Client: The target is a PqqD family protein of the HPr-rel-A system, from Actinomycetes.
Target sequence: MTLRPRAQVTMTRADDGMVVLDERTGRYWQLNHSAAYMLERLVDGDTVDQVAEHVAASAGVDTADVRSDVDAFIGRLRHAGLIAE
Starting binder, a 94-residue minibinder: SPRLSREERRAALRLFAEIFLFVRKKKKKKKKGEEEDEEEEERLERFERALERFLRKHGLPPLPDPEEAEDDPIYAEGELTAEALADFKRLFFQ

Predicted complex (target, then binder):
């Protein structure tokens, strides 16, 4: 399952973060480094479980905790109207 | 709608997002000790100051250091109104 930003959304990546821009509304969000990584992986087709496993291994923490964080992050993007259904 | 055409609005929005990248990329290049032109550094500093002034004028979040927001995946948000975007275009589309 691939996370799909809505058509008017532009993702502009830097090494230390990302700006997500809704070109229709002019609203924008500043994402930290890990959020930028998570979003790009999900858009590129990684599953929530795959992203959570990679992040958890890299940070030395429990995968279930990271999975919860990834789910919450996606929920925030959906609430902001950035994700296609 | 504002004074900008739809195409001009899109271009201004895209440029706005890209300036964050440009400023941060140049700062990282300097920190790594890579070769830098003094004239380019002065130009970058002018752009950063102009952008910071623009953000303050329109009540938008300041240019962040993403490392300062590591605990919050979405650490700031804003809205570029039609007025702000027209002003941005005037200042940066030279």
């Amino acid at each position: 399952m691939t996370l799909r930003p809505r058509a008017q959304v532009t993702m502009t990546r830097a090494d230390d973060g990302m700006v997500v821009l809704d070109e229709r509304t002019g609203r924008y969000w500043q994402l930290n480094h890990s959020a930028a990584y998570m979003l790009e992986r999900l858009v590129d087709g990684d599953t929530v479980d795959q992203v959570a496993e990679h992040v958890a291994a890299s940070a030395g923490v429990d995968t279930a905790d990271v999975r919860s964080d990834v789910d919450a992050f996606i929920g925030r993007l959906r609430h902001a109207g950035l994700i296609a259904e | 709608s504002p004074r900008l055409s739809r195409e001009e609005r899109r271009a201004a929005l895209r440029l706005f997002a890209e300036i964050f990248l440009f400023v941060r990329k140049k700062k990282k290049k300097k920190k790594k000790g890579e070769e830098e032109d003094e004239e380019e550094e002065e130009r970058l500093e002018r752009f950063e100051r102009a952008l910071e002034r623009f953000l303050r004028k329109h009540g938008l979040p300041p240019l962040p250091d993403p490392e300062e927001a590591e605990d919050d995946p979405i650490y700031a948000e804003g809205e570029l109104t039609a007025e702000a975007l027209a002003d941005f275009k005037r200042l940066f589309f030279q």
All structures here are computed models, and every effect on binding is an estimate from them that no experiment has tested.
The first round pairs two substitutions in the binder, Glu70→Ala + Ala76→Asp. Glu70, on the third helix, makes a backbone hydrogen bond to target Asn32. Ala76, on the binder's strand, pairs backbone to backbone with target Gln30 and rests against it. How does the pair fare?

Consultant: It ranks worse than the starting design, which remains the template. Ala70 keeps the backbone bond to Asn32, but Asp76 loses the pairing with Gln30 and only grazes target Tyr28 and Trp29. Neighboring Tyr75 also loses its packing against target Leu31 and Asn32. A plausible inference is that a charged side chain suits this strand contact poorly, though the round doesn't separate the two substitutions.

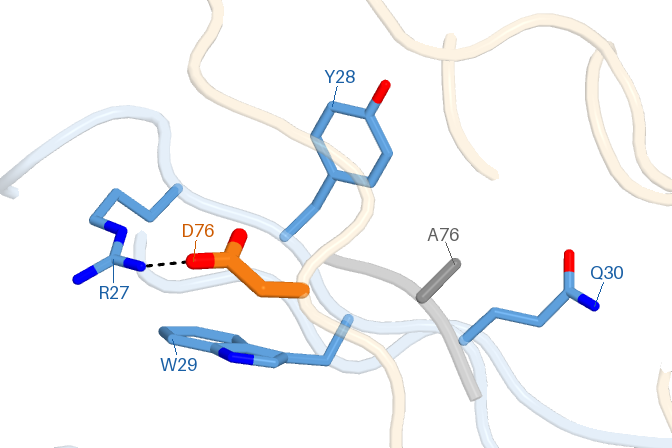
Close-up of Ala76→Asp, with the old side chain in gray, the new one in orange and target residues Arg27, Tyr28, Trp29 and Gln30 in blue. Only one of the repeated predictions is pictured each time, with dashes for its possible hydrogen bonds; the text goes by what most predictions agree on, which may be fewer bonds.

Client: Next, Lys28→Arg + Gly78→Leu. Lys28 sits on the first helix and has only marginal contact with target Asp15 and Asp16. Gly78 is on the strand, paired backbone to backbone with target Tyr28.

Consultant: This pair is predicted to be severely damaging, so the template stays as it is. The model can't place the binder reliably, and no new contacts can be read from it. Lys28→Arg preserves the positive charge, while Gly78→Leu puts a bulky side chain where there was none. Crowding at the strand is therefore a reasonable inference, but the two weren't tested apart.

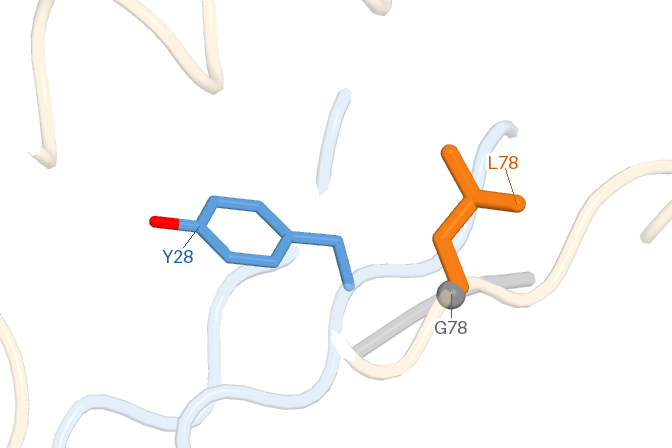
Close-up of Gly78→Leu, with target residue Tyr28.

Client: Now Glu35→Asp + Ala76→Val. Glu35 is in a loop with no steady contact to the target. Ala76 is the strand residue paired with target Gln30. Does a larger, nonpolar side chain work there?

Consultant: The pair is predicted to be tolerated, ranking about level with the template, and it isn't carried forward. Val76 keeps both the backbone pairing and the packing against Gln30, and Asp35 still touches nothing steadily. Ala69 loses a backbone hydrogen bond to target Asn32, without a visible penalty. The likely reason is that valine, like alanine, is nonpolar and leaves the strand pairing intact.

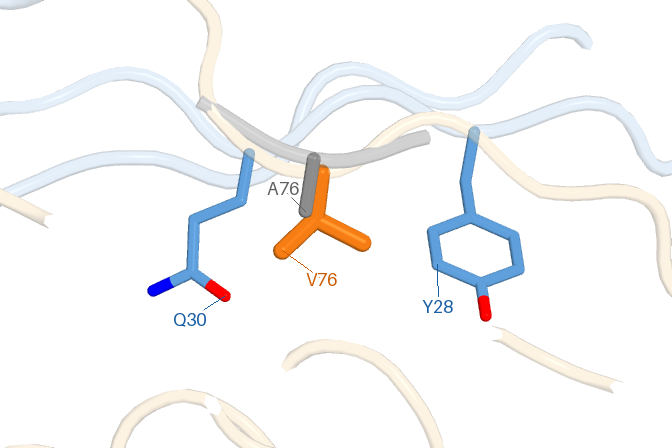
Close-up of Ala76→Val in the round with Glu35→Asp, with target residues Tyr28 and Gln30.

Client: Leu13→Met + Glu77→Phe. Leu13, on the first helix, lies against target Leu21 and Glu23. Glu77, on the strand, hydrogen-bonds to target Trp29 and packs against its side chain.

Consultant: Predicted binding is essentially unchanged, and the template stays. Met13 keeps Leu21 and Glu23 and adds target Gly26. Phe77 gives up the hydrogen bond but rests on target Arg27 and Trp29. Arg9 loses one hydrogen bond, to the backbone of Glu23. One inference is that aromatic contact with Trp29 makes up for the lost polar one, though the companion substitution could be masking an effect.

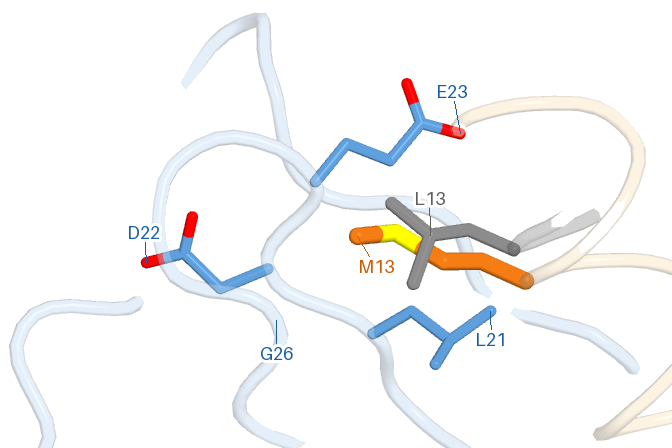
Close-up of Leu13→Met in the round with Glu77→Phe, with target residues Leu21, Asp22, Glu23 and Gly26.

Client: A single substitution: Leu60→Ile, in a loop, where the leucine makes slight contact with target Tyr28.

Consultant: It is predicted to be harmless, with no real change in rank, and the template is kept. Ile60 has the same slight contact with Tyr28. The two side chains are alike in size and greasiness, which probably explains why so little happens.

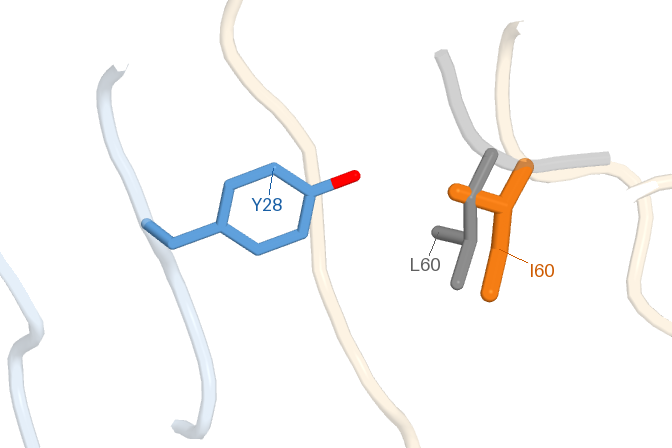
Close-up of Leu60→Ile, with target residue Tyr28.

Client: Leu21→Asn + Lys28→Asn, both on the first helix. Binder Leu21 packs against target Thr12 and Ala14, and Lys28 is the residue with marginal contact to Asp15 and Asp16. This trades a greasy side chain and a charged one for two polar, neutral ones.

Consultant: The pair ranks better, and both substitutions go into the template. Asn21 hydrogen-bonds through its side chain to the backbone of Thr12 and still rests on Ala14. Asn28 hydrogen-bonds to Asp16. The inference is that polar side chains suit this edge of the target, where they can form hydrogen bonds. Which of the two matters more isn't resolved.

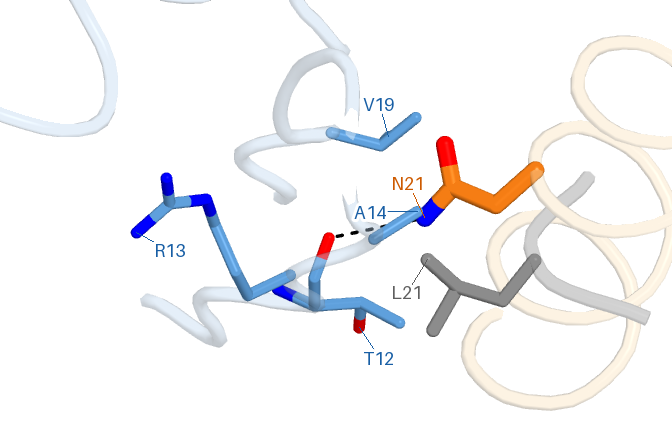
Close-up of Leu21→Asn, with target residues Thr12, Arg13, Ala14 and Val19.

Client: With that new template, Ala76→Val comes up again, this time alone. Ala76 still pairs with target Gln30 and packs against it.

Consultant: Here it ranks worse, and the template keeps alanine. Val76 itself retains the pairing and the packing, just as it did before. The losses lie elsewhere: Arg9's hydrogen bond to the backbone of target Arg24, Arg14's salt bridge with target Glu23, and Glu70's backbone bond to Asn32. The contacts at position 76 don't explain why valine is tolerated in one background and harmful in the other.

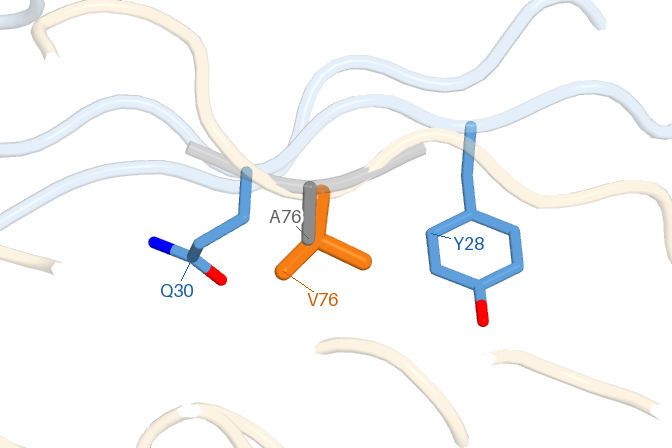
Close-up of Ala76→Val as a single substitution, with target residues Tyr28 and Gln30.

Client: Phe16→Asn + Glu70→Trp. Phe16, on the first helix, packs against target Tyr28. Glu70 contributes its backbone hydrogen bond to Asn32.

Consultant: Predicted binding is far weaker, and neither substitution is kept. No dependable placement of the binder comes out of the model, so there are no new contacts to interpret. Replacing a large aromatic side chain with a small polar one would be expected to cost packing against Tyr28. Still, the bulky tryptophan at position 70 may share the blame.

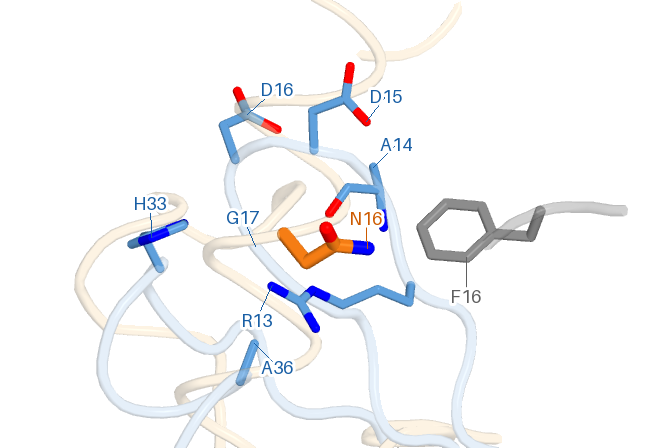
Close-up of Phe16→Asn, the variant laid onto the earlier design's pose, with target residues Arg13, Ala14, Asp15, Asp16, Gly17, His33 and Ala36.

Client: Pro64→His, in a loop. The proline only brushes target Gln30.

Consultant: The substitution is predicted to be tolerated, at about the template's level, and it isn't adopted. His64 has no steady contact with the target. Arg9's hydrogen bond to the backbone of Arg24 and Arg14's salt bridge with Glu23 both disappear, yet the rank hardly moves. Position 64 probably matters little because it had so little contact to lose.

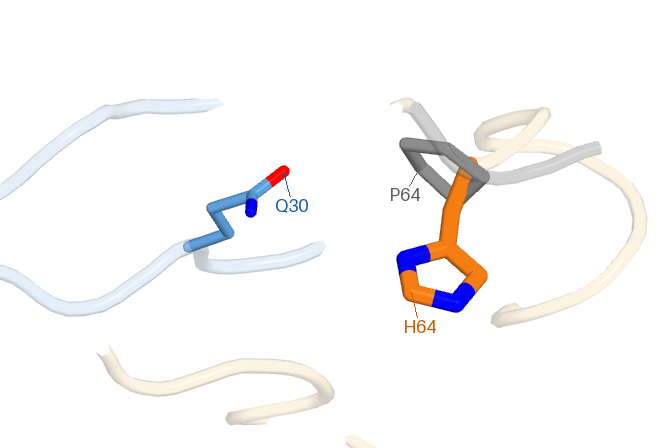
Close-up of Pro64→His, with target residue Gln30.

Client: Phe16 again, now alone: Phe16→Asp. The phenylalanine packs against target Tyr28, and the replacement is small and negatively charged.

Consultant: It ranks worse, and Phe16 stays in the template. The binder shifts on the target. Asp16 now sits against target Asn32 and His33, and its side chain hydrogen-bonds to His33 and to the backbone of His33 and Ser34. Leu15, Glu18 and Ile19 pick up new contacts too, while Arg9 loses its hydrogen bonds and Leu13 its packing on target Leu21. The likely reason is that these polar contacts don't repay the loss of aromatic packing on Tyr28.

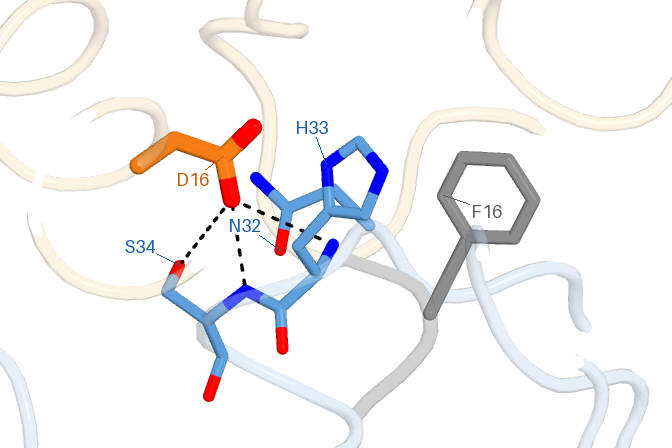
Close-up of Phe16→Asp, the old binder laid onto the new pose, with target residues Asn32, His33 and Ser34.

Client: Arg10→Val + Pro61→Phe. Arg10, on the first helix, packs against target Glu23 and forms a salt bridge with it. Pro61, in a loop, has faint contact with Tyr28.

Consultant: The pair is predicted to be damaging, and the template is unchanged. Val10 still rests on Glu23 but can't form a salt bridge, and Phe61 has no steady contact. Loss of the charge pairing with Glu23 is the plainest inference, though Pro61→Phe can't be ruled out as a contributor.

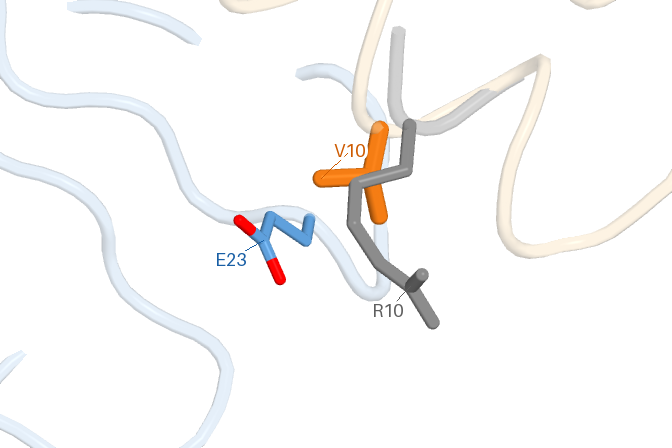
Close-up of Arg10→Val, with target residue Glu23.

Client: One residue earlier, Arg9→Asp reverses a charge. Arg9 hydrogen-bonds through its side chain to the backbone of target Glu23 and Arg24.

Consultant: Predicted binding stays about the same, and Arg9 remains in the template. Asp9 makes no steady contact, so both hydrogen bonds are gone, and Ile74 also loses its packing on target Leu31. On contacts alone a penalty would be expected, and the model doesn't show why none appears.

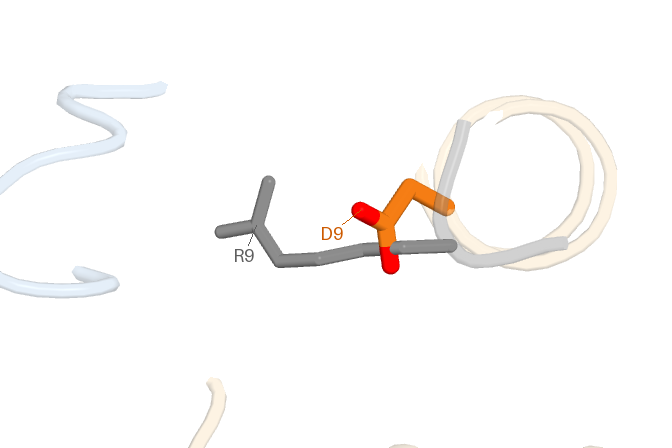
Close-up of Arg9→Asp, the old binder laid onto the new pose, with no target residue close enough to be drawn.

Client: Leu13→Met returns without its earlier partner. Leu13 packs against target Leu21 and Glu23.

Consultant: It is again predicted to be harmless, neither better nor worse to any clear degree, and the template keeps leucine. Met13 covers the same two target residues. Asn28 loses its hydrogen bond to Asp16 without visible cost. Both side chains are nonpolar and similar in size, which likely accounts for the near-equivalence.

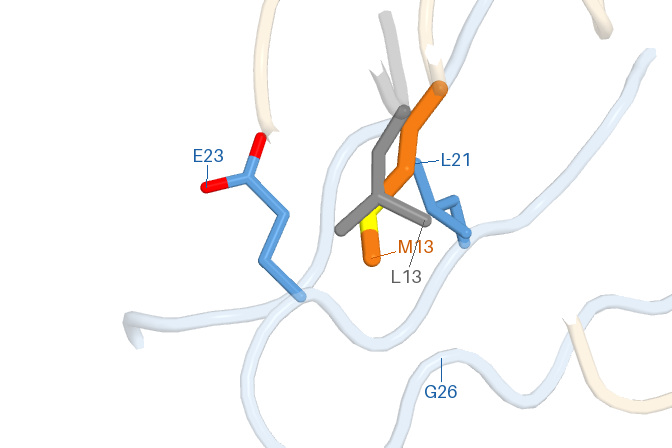
Close-up of Leu13→Met as a single substitution, with target residues Leu21, Glu23 and Gly26.

Client: Pro73→Ala, in the loop just before the strand. Pro73 pairs backbone to backbone with target Asn32.

Consultant: This one makes no appreciable difference to the rank, and proline stays. Ala73 keeps the backbone pairing with Asn32 and also touches target Phe73. Since the main contact runs through the backbone, the change of side chain probably matters little.

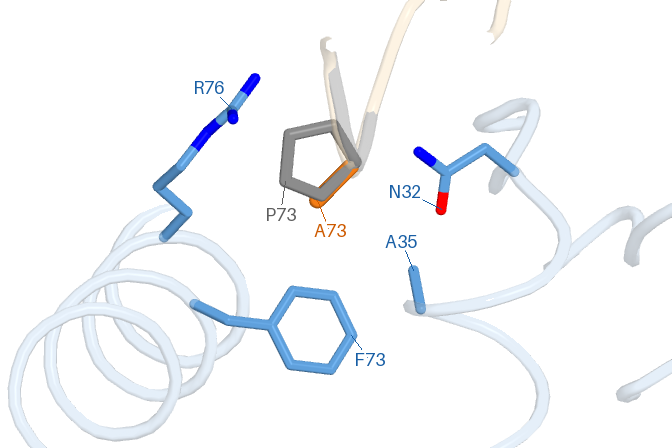
Close-up of Pro73→Ala, with target residues Asn32, Ala35, Phe73 and Arg76.

Client: Leu55→Phe, on the second helix. The leucine has just a glancing contact with Tyr28.

Consultant: Predicted binding is stronger, and Phe55 joins the template. It has no steady contact with the target itself. Instead the whole pose shifts: Leu4, near the binder's start, now packs against target Leu21 and Glu23 and pairs backbone to backbone with Glu23. In exchange, Arg9 loses its hydrogen bonds and Leu13 its packing on Leu21. The gain seems to be indirect, through the new pose, but the contacts don't show how Phe55 brings it about.

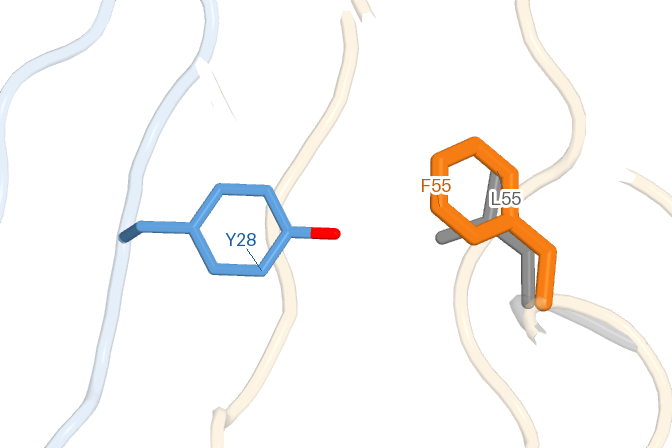
Close-up of Leu55→Phe, with target residue Tyr28.

Client: Phe16→Met + Leu80→Lys. In this template Phe16 packs against target Val19, Leu21 and Tyr28. Leu80, at the end of the strand, pairs through its backbone with target Gly26 and lies against Tyr28.

Consultant: The pair is predicted to be strongly harmful, and the template is retained. The binder can't be placed with any confidence. Methionine is nonpolar but not aromatic, and lysine brings a charge to a spot that had packed against Tyr28. Either change could weaken the greasy contact around that tyrosine, and the round doesn't say which one does.

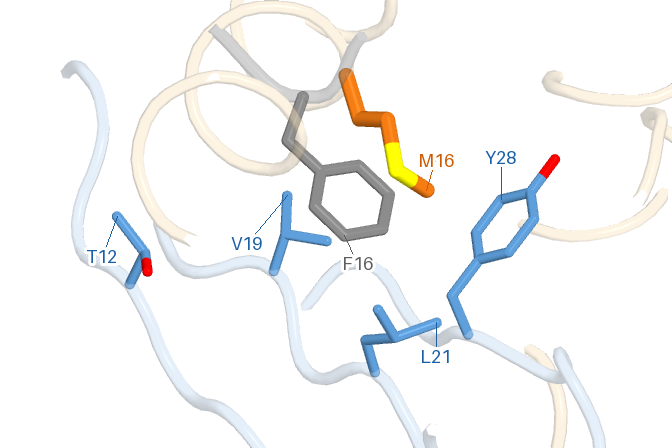
Close-up of Phe16→Met, with target residues Thr12, Val19, Leu21 and Tyr28.

Client: Glu77→Phe, now on its own. In this template Glu77 forms a salt bridge with target Arg27, besides its hydrogen bond to Trp29 and its packing there.

Consultant: It ranks far worse, in contrast to the earlier round where it came with Leu13→Met, so Glu77 stays. The model offers no reliable pose. The starting design had no salt bridge to Arg27 at this position, whereas this template does, and phenylalanine can't replace it. That difference may explain the larger penalty.

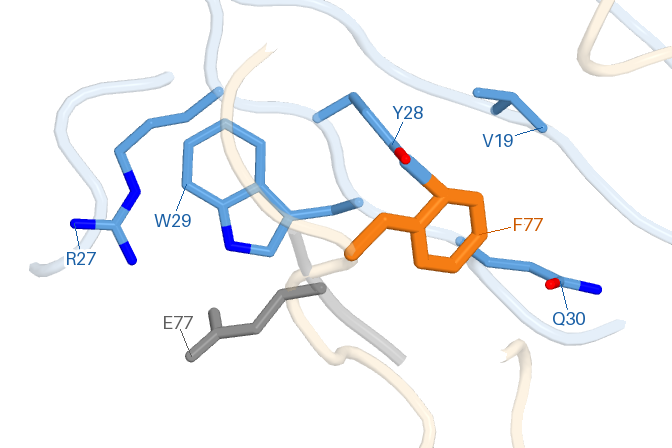
Close-up of Glu77→Phe, with target residues Val19, Arg27, Tyr28, Trp29 and Gln30.

Client: Ile74→Val, in the loop leading into the strand. Ile74 packs against target Trp29, Leu31, Phe73 and Arg76, and its backbone hydrogen-bonds to Arg76.

Consultant: The substitution is predicted to be damaging, and isoleucine is kept. Val74 still touches the same four residues but loses the backbone bond to Arg76, and Tyr75 loses its hydrogen bond to Gln30. Valine is the smaller side chain, so it probably fills this greasy site less fully.

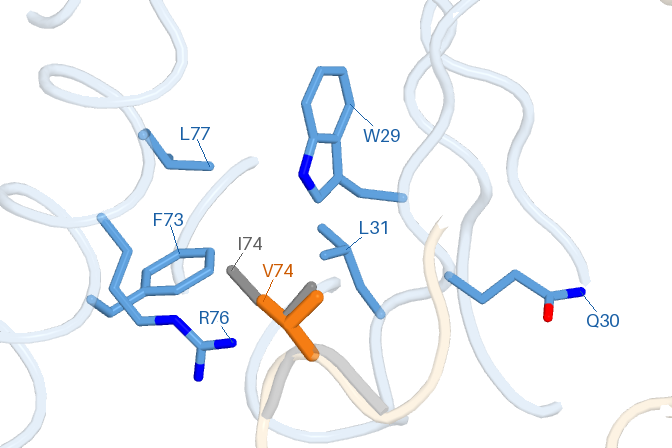
Close-up of Ile74→Val, with target residues Trp29, Gln30, Leu31, Phe73, Arg76 and Leu77.

Client: Glu18→Lys, on the first helix, another charge reversal. Glu18 has no steady contact with the target.

Consultant: It ranks better, and Lys18 enters the template. Lys18 has no steady contact either. The gains are elsewhere: Leu4 now also packs against target Gly26, and Val23 against target Asp16. The contacts don't explain how the lysine leads to them.

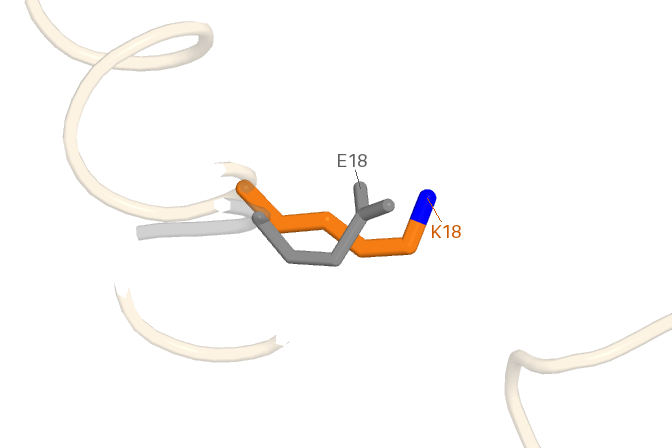
Close-up of Glu18→Lys, with no target residue close enough to be drawn.

Client: Which design is the best overall, and what does it carry?

Consultant: The current template is. It combines Leu21→Asn + Lys28→Asn, Leu55→Phe and Glu18→Lys, and its predicted binding is far stronger than the starting design's.
Best design: SPRLSREERRAALRLFAKIFNFVRKKKNKKKKGEEEDEEEEERLERFERALERFFRKHGLPPLPDPEEAEDDPIYAEGELTAEALADFKRLFFQ

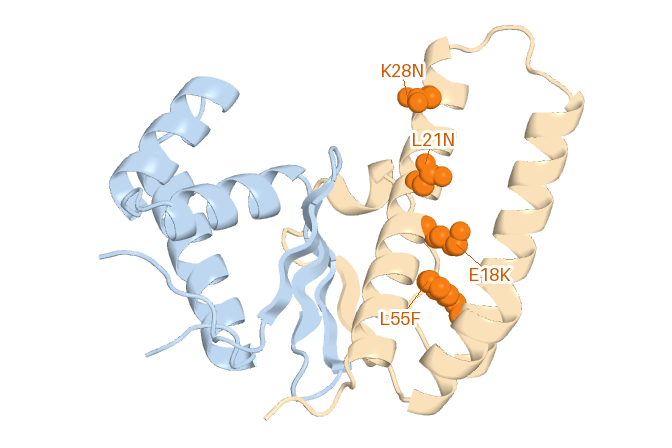
The whole final complex, with the target in pale blue, the binder in pale orange and the side chains that differ from the start as orange spheres.

Client: What does this target want from a binder?

Consultant: First, a strand to pair with its own. Binder residues 75 to 80 run along target residues 26 to 30, largely through backbone contacts. The predictions favor small residues at positions 76 and 78. Valine at 76 is tolerated in one background and harmful in another, while aspartate at 76 and leucine at 78 appear only in pairs that rank worse. Glu77 is best kept as an acid that can reach Arg27 and Trp29. Phenylalanine there passes in the starting design but is strongly damaging in the later one.

Second, greasy contacts on either side of that strand. Position 16 favors a large aromatic side chain against Val19, Leu21 and Tyr28: aspartate alone ranks worse, and asparagine and methionine each occur in a pair that ranks far worse. Position 74 favors isoleucine over valine, against Trp29, Phe73 and Arg76. Leu80 is worth keeping greasy, though its lysine variant was never tested alone.

Third, some positive charge facing the target's acids. In the best design, Arg9 forms a salt bridge with Glu23, and Lys27 does so with Asp16. The support is uneven: losing Arg10's charge coincides with a worse rank in a paired round, yet Arg9→Asp was tolerated in an earlier template.

Positions 13, 60, 64 and 73 accept the conservative or peripheral changes tried, so they offer freedom more than gain. The improvements at 55 and 18 come without direct contact, a reminder to judge the whole pose and not only the substituted residue. The asparagines at 21 and 28 help as a pair, but their hydrogen bonds are not among the contacts of the best design, so their separate value remains open. Above all, the predictions advise against bulk or charge forced into the strand pairing, and against giving up the aromatic at position 16.